The target was an AMP-dependent ligase C-terminal domain-containing protein from Pseudomonadota, possibly a single domain of it. Its site spanned strands, helical segments and the loops around them, and the binder was an 87-residue minibinder.

Target sequence: MGQISIAEFEAKVLEKEEVVVKVRAPRGTLVEDYAFERKAAGNSSITDFIENRIAPCINNLEVEIIDGEYSKPHGRTKMSTLRSGYDR

Starting binder: SLSNRLRRFRLRVTLRAGRKTRTLNIQVIVQGDRLEVRVGDKVFWSQDHPNSVDQLPIRPKGLPGNIVQIVWDLDAGRATARVVRLQ

At the start, binder Trp45 lay against target Lys22, Arg24, Glu64 and Ile66, while binder Ser46 and Gln55 made backbone hydrogen bonds to Arg24 and Lys22. Salt bridges joined binder Asp54, Arg59 and Lys61 to target Lys22, Asp87 and Glu69, respectively.

Each mutant was made from the best design so far, the incumbent, and compared with it. All structures and effects of mutations were inferred from computational predictions, not measured.

## Asn51→Gln

Under Asn51→Gln, the predicted interface became neither stronger nor weaker. In this binder loop, asparagine had hydrogen-bonded to the backbone of target Ala25 and rested against Pro26 and Arg27. The longer glutamine also bonded to the Arg27 backbone, but binder Trp45 and Leu86 lost touch with target Arg24 and Leu14, perhaps cancelling the gain. Asn51 stayed.

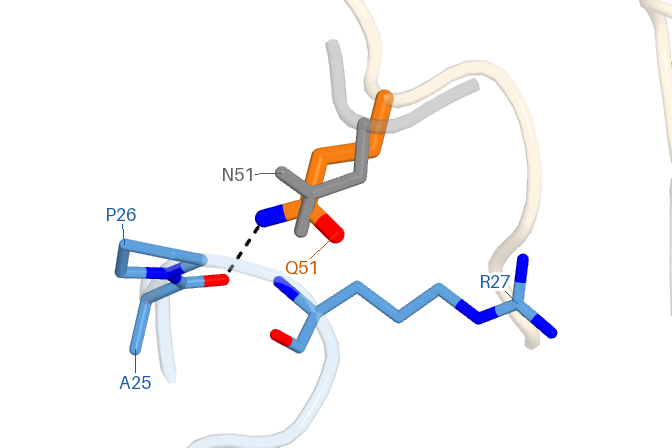
Asn51→Gln, with the old side chain gray, the new one orange, and target Ala25, Pro26 and Arg27 blue. These views use one predicted model apiece and draw its polar contacts as dashes; a bond that most other predictions lack is treated as absent in the text.

## Phe44→Asp

Phe44→Asp was worth a look because it impaired predicted binding. The phenylalanine, on the binder's fourth strand, had leaned on target Tyr70. The mutant could not be placed reliably and was dropped; a carboxylate is probably costly to strip of water beside that ring.

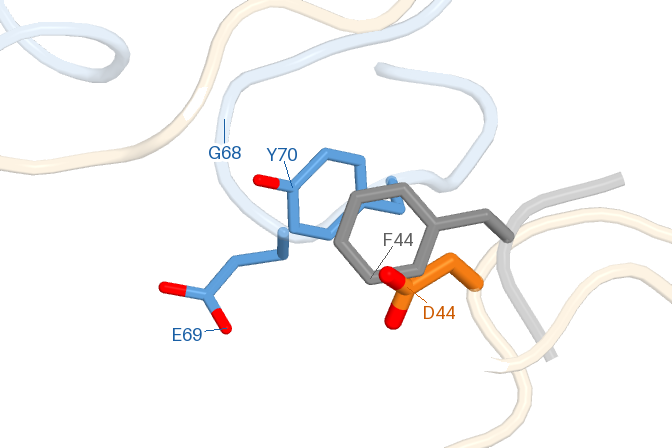
Phe44→Asp beside target Gly68, Glu69 and Tyr70.

## Lys61→Asp

In terms of modelled binding, Lys61→Asp made the binder inferior to the incumbent. Besides pairing with target Glu69, this loop lysine had lain against Gly68 and Arg88. Aspartate gave no trustworthy complex and was rejected. Its short side chain may have held a negative charge awkwardly close to the target's loop.

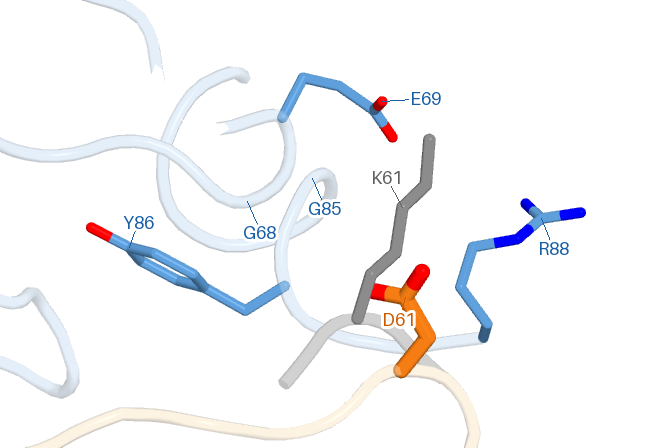
Lys61→Asp with target Gly68, Glu69 and Arg88.

## Lys61→Gln

The Lys61→Gln mutant was predicted to be just as able to bind the target. Glutamine stayed against target Gly68, traded the Glu69 salt bridge for a hydrogen bond and reached the backbone of Gly85. A positive charge therefore seemed dispensable here, though the incumbent stood.

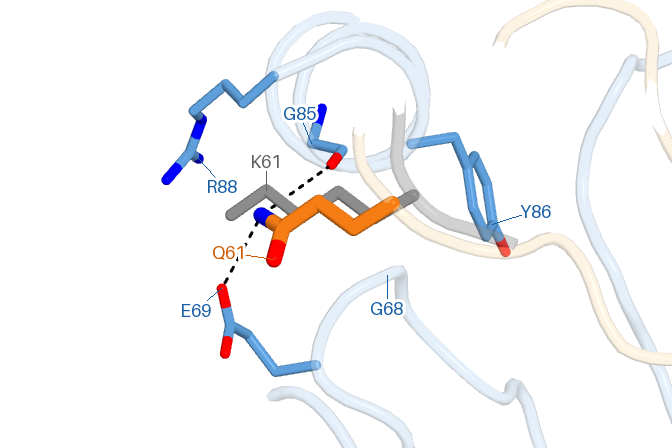
Lys61→Gln among target Gly68, Glu69 and Gly85.

## Val43→Leu

After Val43→Leu, computed affinity held. Valine, on the fourth strand, had only grazed target Tyr70, whereas the longer leucine settled against it. The closer fit brought no clear benefit and was not kept.

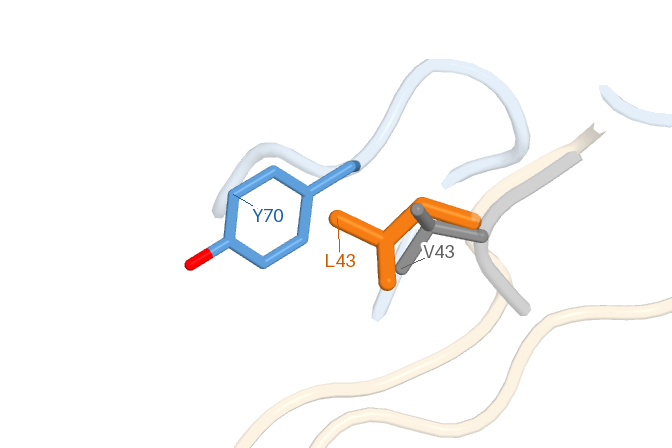
Val43→Leu near target Tyr70, with the old binder laid onto the new pose.

## Gly62→Trp

Relative to the incumbent, Gly62→Trp gave a poorer predicted binder. The loop glycine had shared a main-chain hydrogen bond with target Tyr86. With tryptophan no dependable binding mode emerged, possibly because the indole prevented that close approach, and glycine was retained.

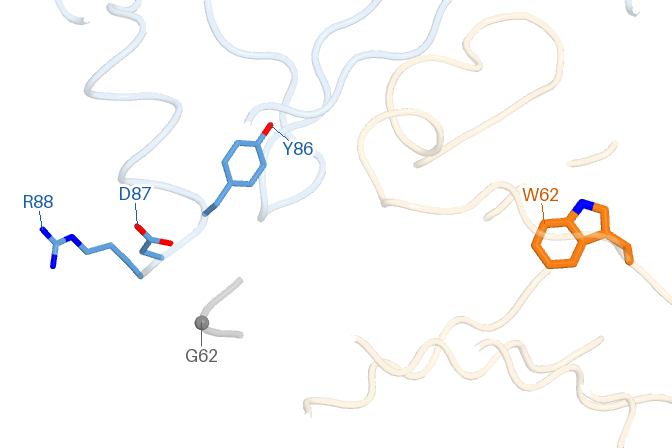
Gly62→Trp laid onto the earlier design's pose, with target Tyr86, Asp87 and Arg88.

## Gly62→Tyr

Under Gly62→Tyr, the modelled interface became weaker. Again the placement was uncertain and the mutant was discarded. The bond to target Tyr86 may need glycine's small size or its backbone freedom, although only bulky aromatics were tried here.

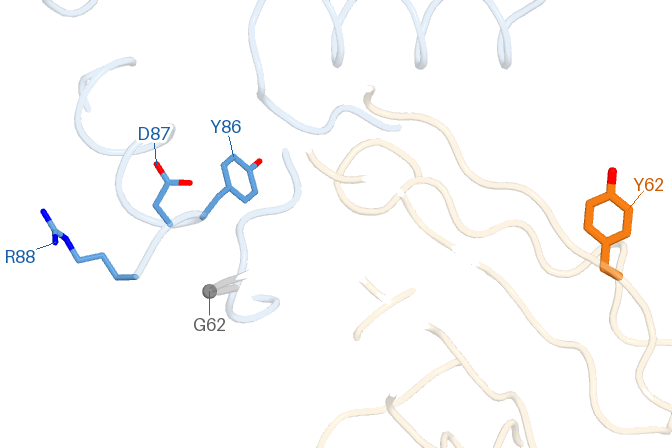
Gly62→Tyr superposed on the earlier design's pose, beside target Tyr86, Asp87 and Arg88.

## Pro57→Phe

Pro57→Phe deserved attention because it greatly improved predicted binding. Proline, on the fifth strand, had scarcely reached target Glu10 and Val20; phenylalanine lay across Glu10, Ala11 and Leu14 on the target's helix. Binder Gln55 gained hydrogen bonds to Glu10 and the Ala7 backbone, and binder Leu86 met target Glu18, though binder Asn51 left target Pro26.

The ring probably covered a nonpolar patch that proline could not, and removing proline may also have eased the strand's geometry. This mutant became the incumbent.

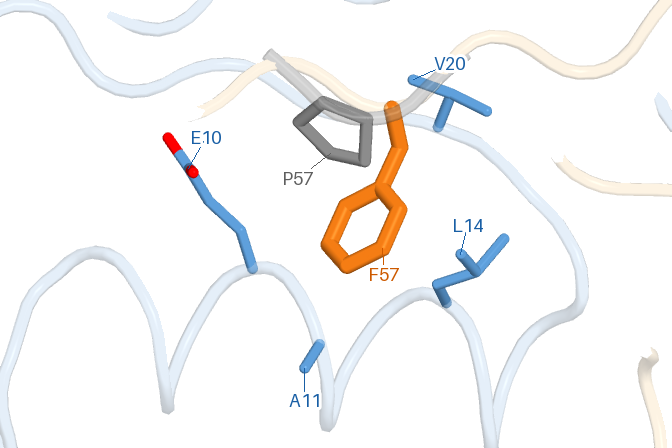
Pro57→Phe with target Glu10, Ala11, Leu14 and Val20.

## Val84→Arg

For binding the target, Val84→Arg was predicted to be superior to the incumbent. Valine, on the seventh strand, had made no lasting contact, while arginine formed a salt bridge with target Glu15. Its length and charge presumably let it engage an acid just beyond the Leu14 patch. The mutation was carried forward.

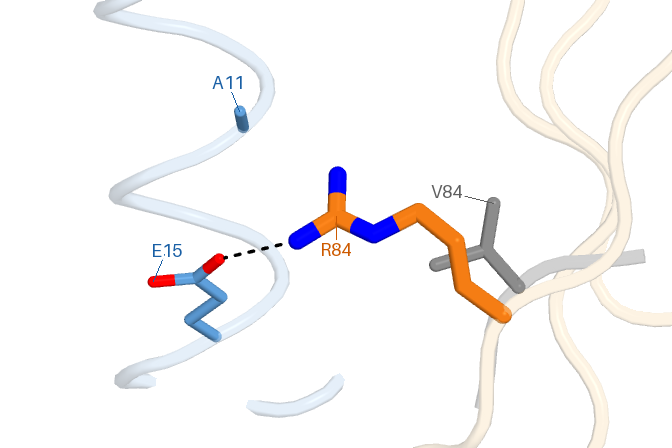
Val84→Arg near target Ala11 and Glu15.

## Asn51→Tyr

The Asn51→Tyr mutant was expected to be less able to bind. Tyrosine rested on target Arg24, Ala25 and Pro26 but gave up the hydrogen bond to the Ala25 backbone, and binder Asp75 lost its salt bridge with target Arg27. Since the tolerated glutamine had kept the Ala25 bond, polar pairing seemed to count for more than bulk. Asn51 remained.

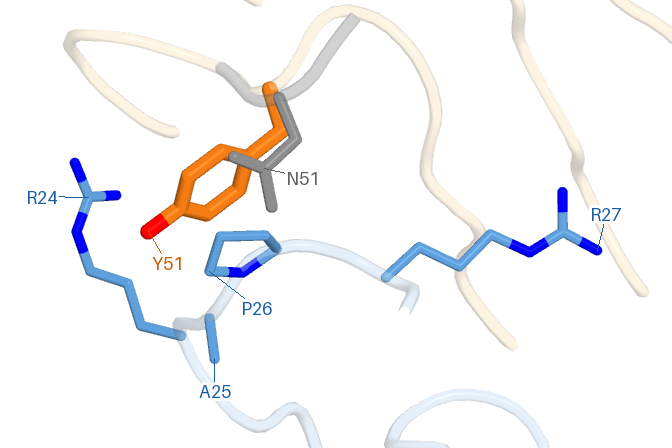
Asn51→Tyr alongside target Arg24, Ala25, Pro26 and Arg27.

## Phe44→Ala

As a result of Phe44→Ala, predicted affinity increased. Alanine still touched target Tyr70, now joined by binder Val39. Target Arg24 gained contact with binder Trp45 and a hydrogen bond with binder Gln47, while hydrogen bonds from binder Trp45 to target Glu64 and binder Lys61 to Tyr70 disappeared.

A smaller side chain may have let the surfaces settle together without the charge that aspartate had brought. This mutant took over as incumbent.

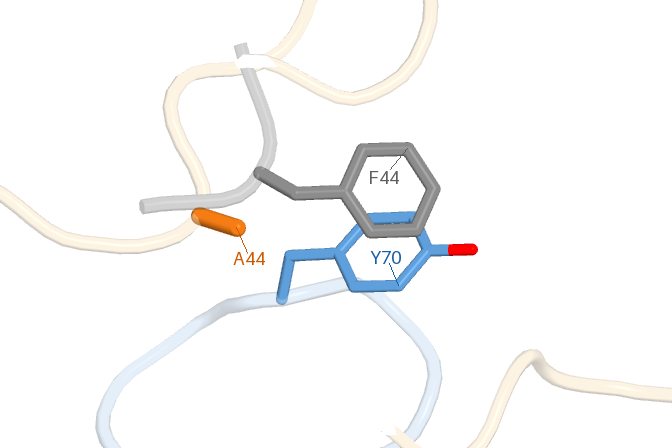
Phe44→Ala next to target Tyr70.

## Lys61→Met

Relative to the incumbent, Lys61→Met gave an equivalent binder in the prediction and was not adopted. Methionine preserved the main-chain bond to target Gly68 and the contacts with Gly68, Glu69 and Arg88. Losing the Glu69 salt bridge may have been offset by removing a positive charge near Arg88.

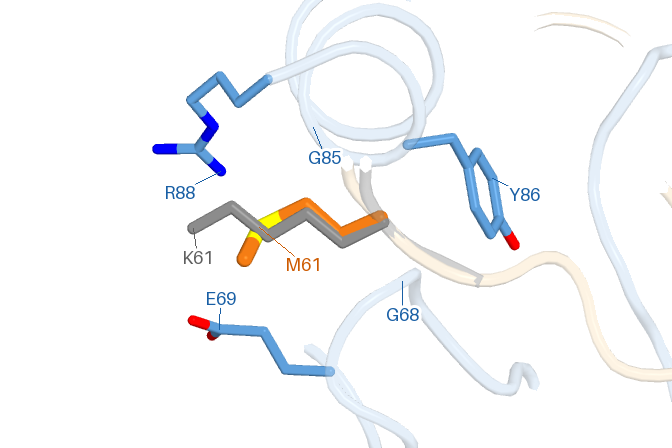
Lys61→Met among target Gly68, Glu69 and Arg88.

## Lys61→Glu

Under Lys61→Glu, the computed interface was about as strong as before, so lysine stayed. Glutamate kept the main-chain bond to target Gly68 and touched Tyr86, despite lying near the like-charged Glu69. Charge alone thus seemed unlikely to explain the aspartate result; length may have mattered, although aspartate was tested in an earlier incumbent.

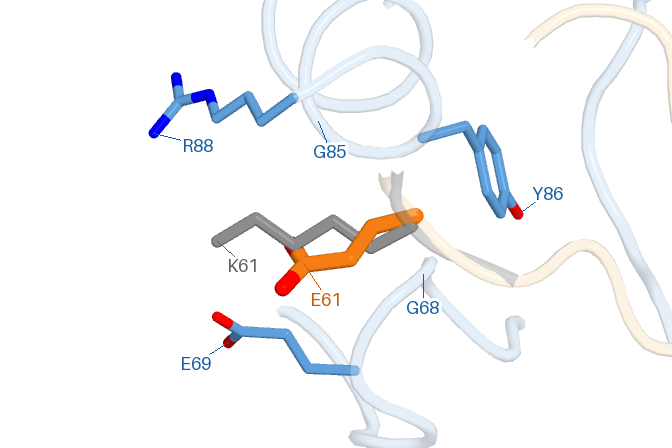
Lys61→Glu with target Gly68, Glu69 and Tyr86.

## Val43→Ile

Val43→Ile was of interest because it did not move predicted binding. Like valine, isoleucine merely brushed target Tyr70, and a new contact between binder Trp45 and target Glu64 made no evident difference. Valine was kept.

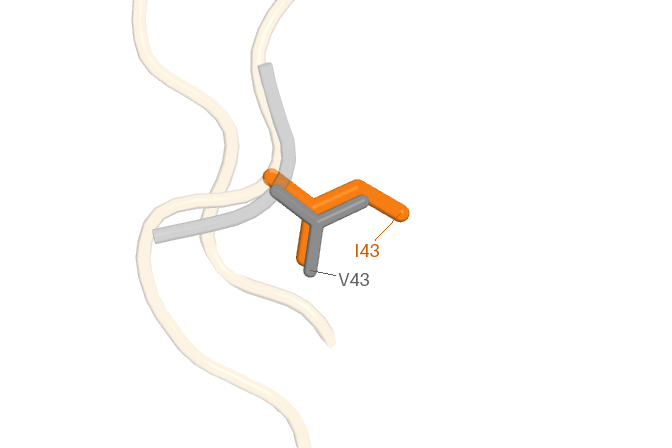
Val43→Ile, with no target residue near enough to draw.

## Gly65→Lys

In terms of expected binding, Gly65→Lys left the binder on par with the incumbent, which stood. This loop glycine had no persistent partner, and lysine only skimmed target Glu18. The opposite charges formed no salt bridge.

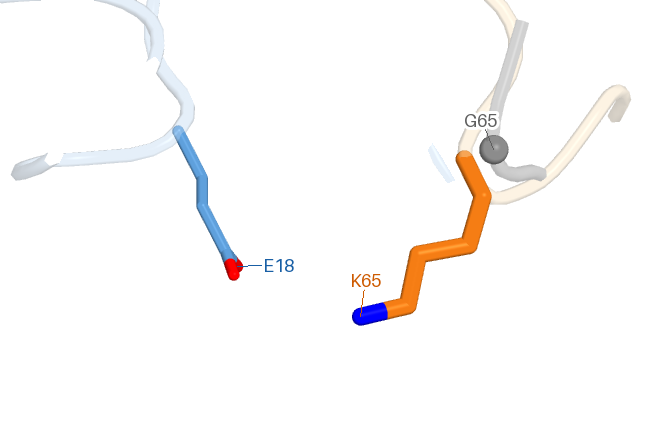
Gly65→Lys near target Glu18.

## Leu63→Met

The Leu63→Met mutant was modelled as equally able to bind. Both side chains made only glancing contact with target Tyr86 from this loop, so the exchange probably altered little buried surface. Leucine stayed.

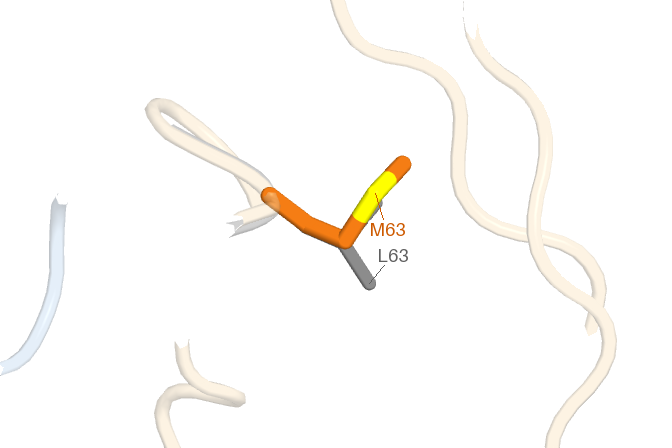
Leu63→Met, with no target residue within drawing range.

## Thr21→Val

With Thr21→Val, predicted affinity held. Neither residue, on the binder's second strand, steadily engaged the target, so swapping a hydroxyl for a methyl apparently had little to act on. The incumbent was unchanged.

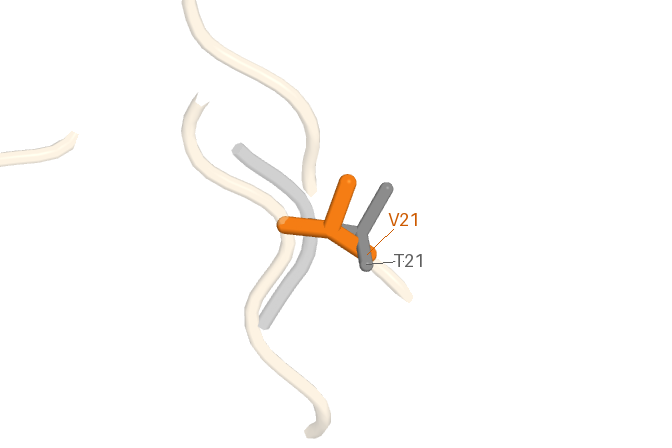
Thr21→Val, with no target residue close enough to show.

## The best design and what the target wanted

The best design carried Pro57→Phe, Val84→Arg and Phe44→Ala. It was predicted to bind far better than the start, with a confidently modelled interface.

Final binder: SLSNRLRRFRLRVTLRAGRKTRTLNIQVIVQGDRLEVRVGDKVAWSQDHPNSVDQLFIRPKGLPGNIVQIVWDLDAGRATARVRRLQ

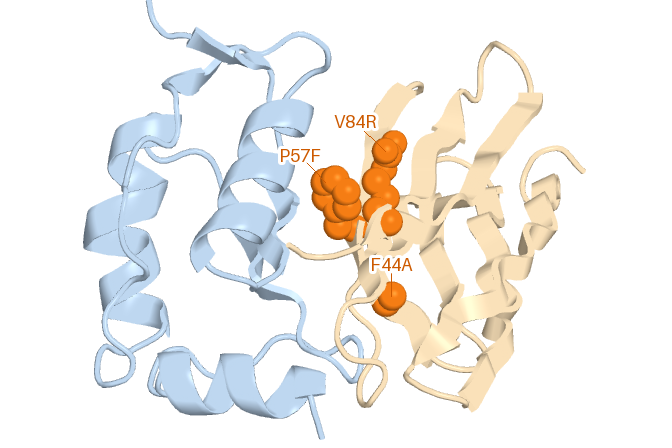
The final complex, with the target pale blue, the binder pale orange and the side chains that differ from the start as orange spheres.

The predictions favored an aromatic ring at binder position 57, against target Glu10, Ala11 and Leu14, above any other change. They also preferred small, nonpolar alanine at 44 beside target Tyr70, and arginine at 84, although its salt bridge to target Glu15 was not evident in the final complex.

Binder Trp45, Ser46, Gln47, Asp54, Gln55 and Leu56 carried the interface around target Lys22 and Arg24, and binder Arg59 paired with target Asp87, but none was tested by mutation. In the binder's loops, the models favored an amide at 51 to bond with the target backbone, glycine at 62, and a long side chain at 61, charged or not. Changes at the peripheral or noncontacting positions 21, 43, 63 and 65 offered little. The choices to avoid, by these predictions, were aspartate at 44 or 61, tyrosine at 51 and bulky aromatics at 62.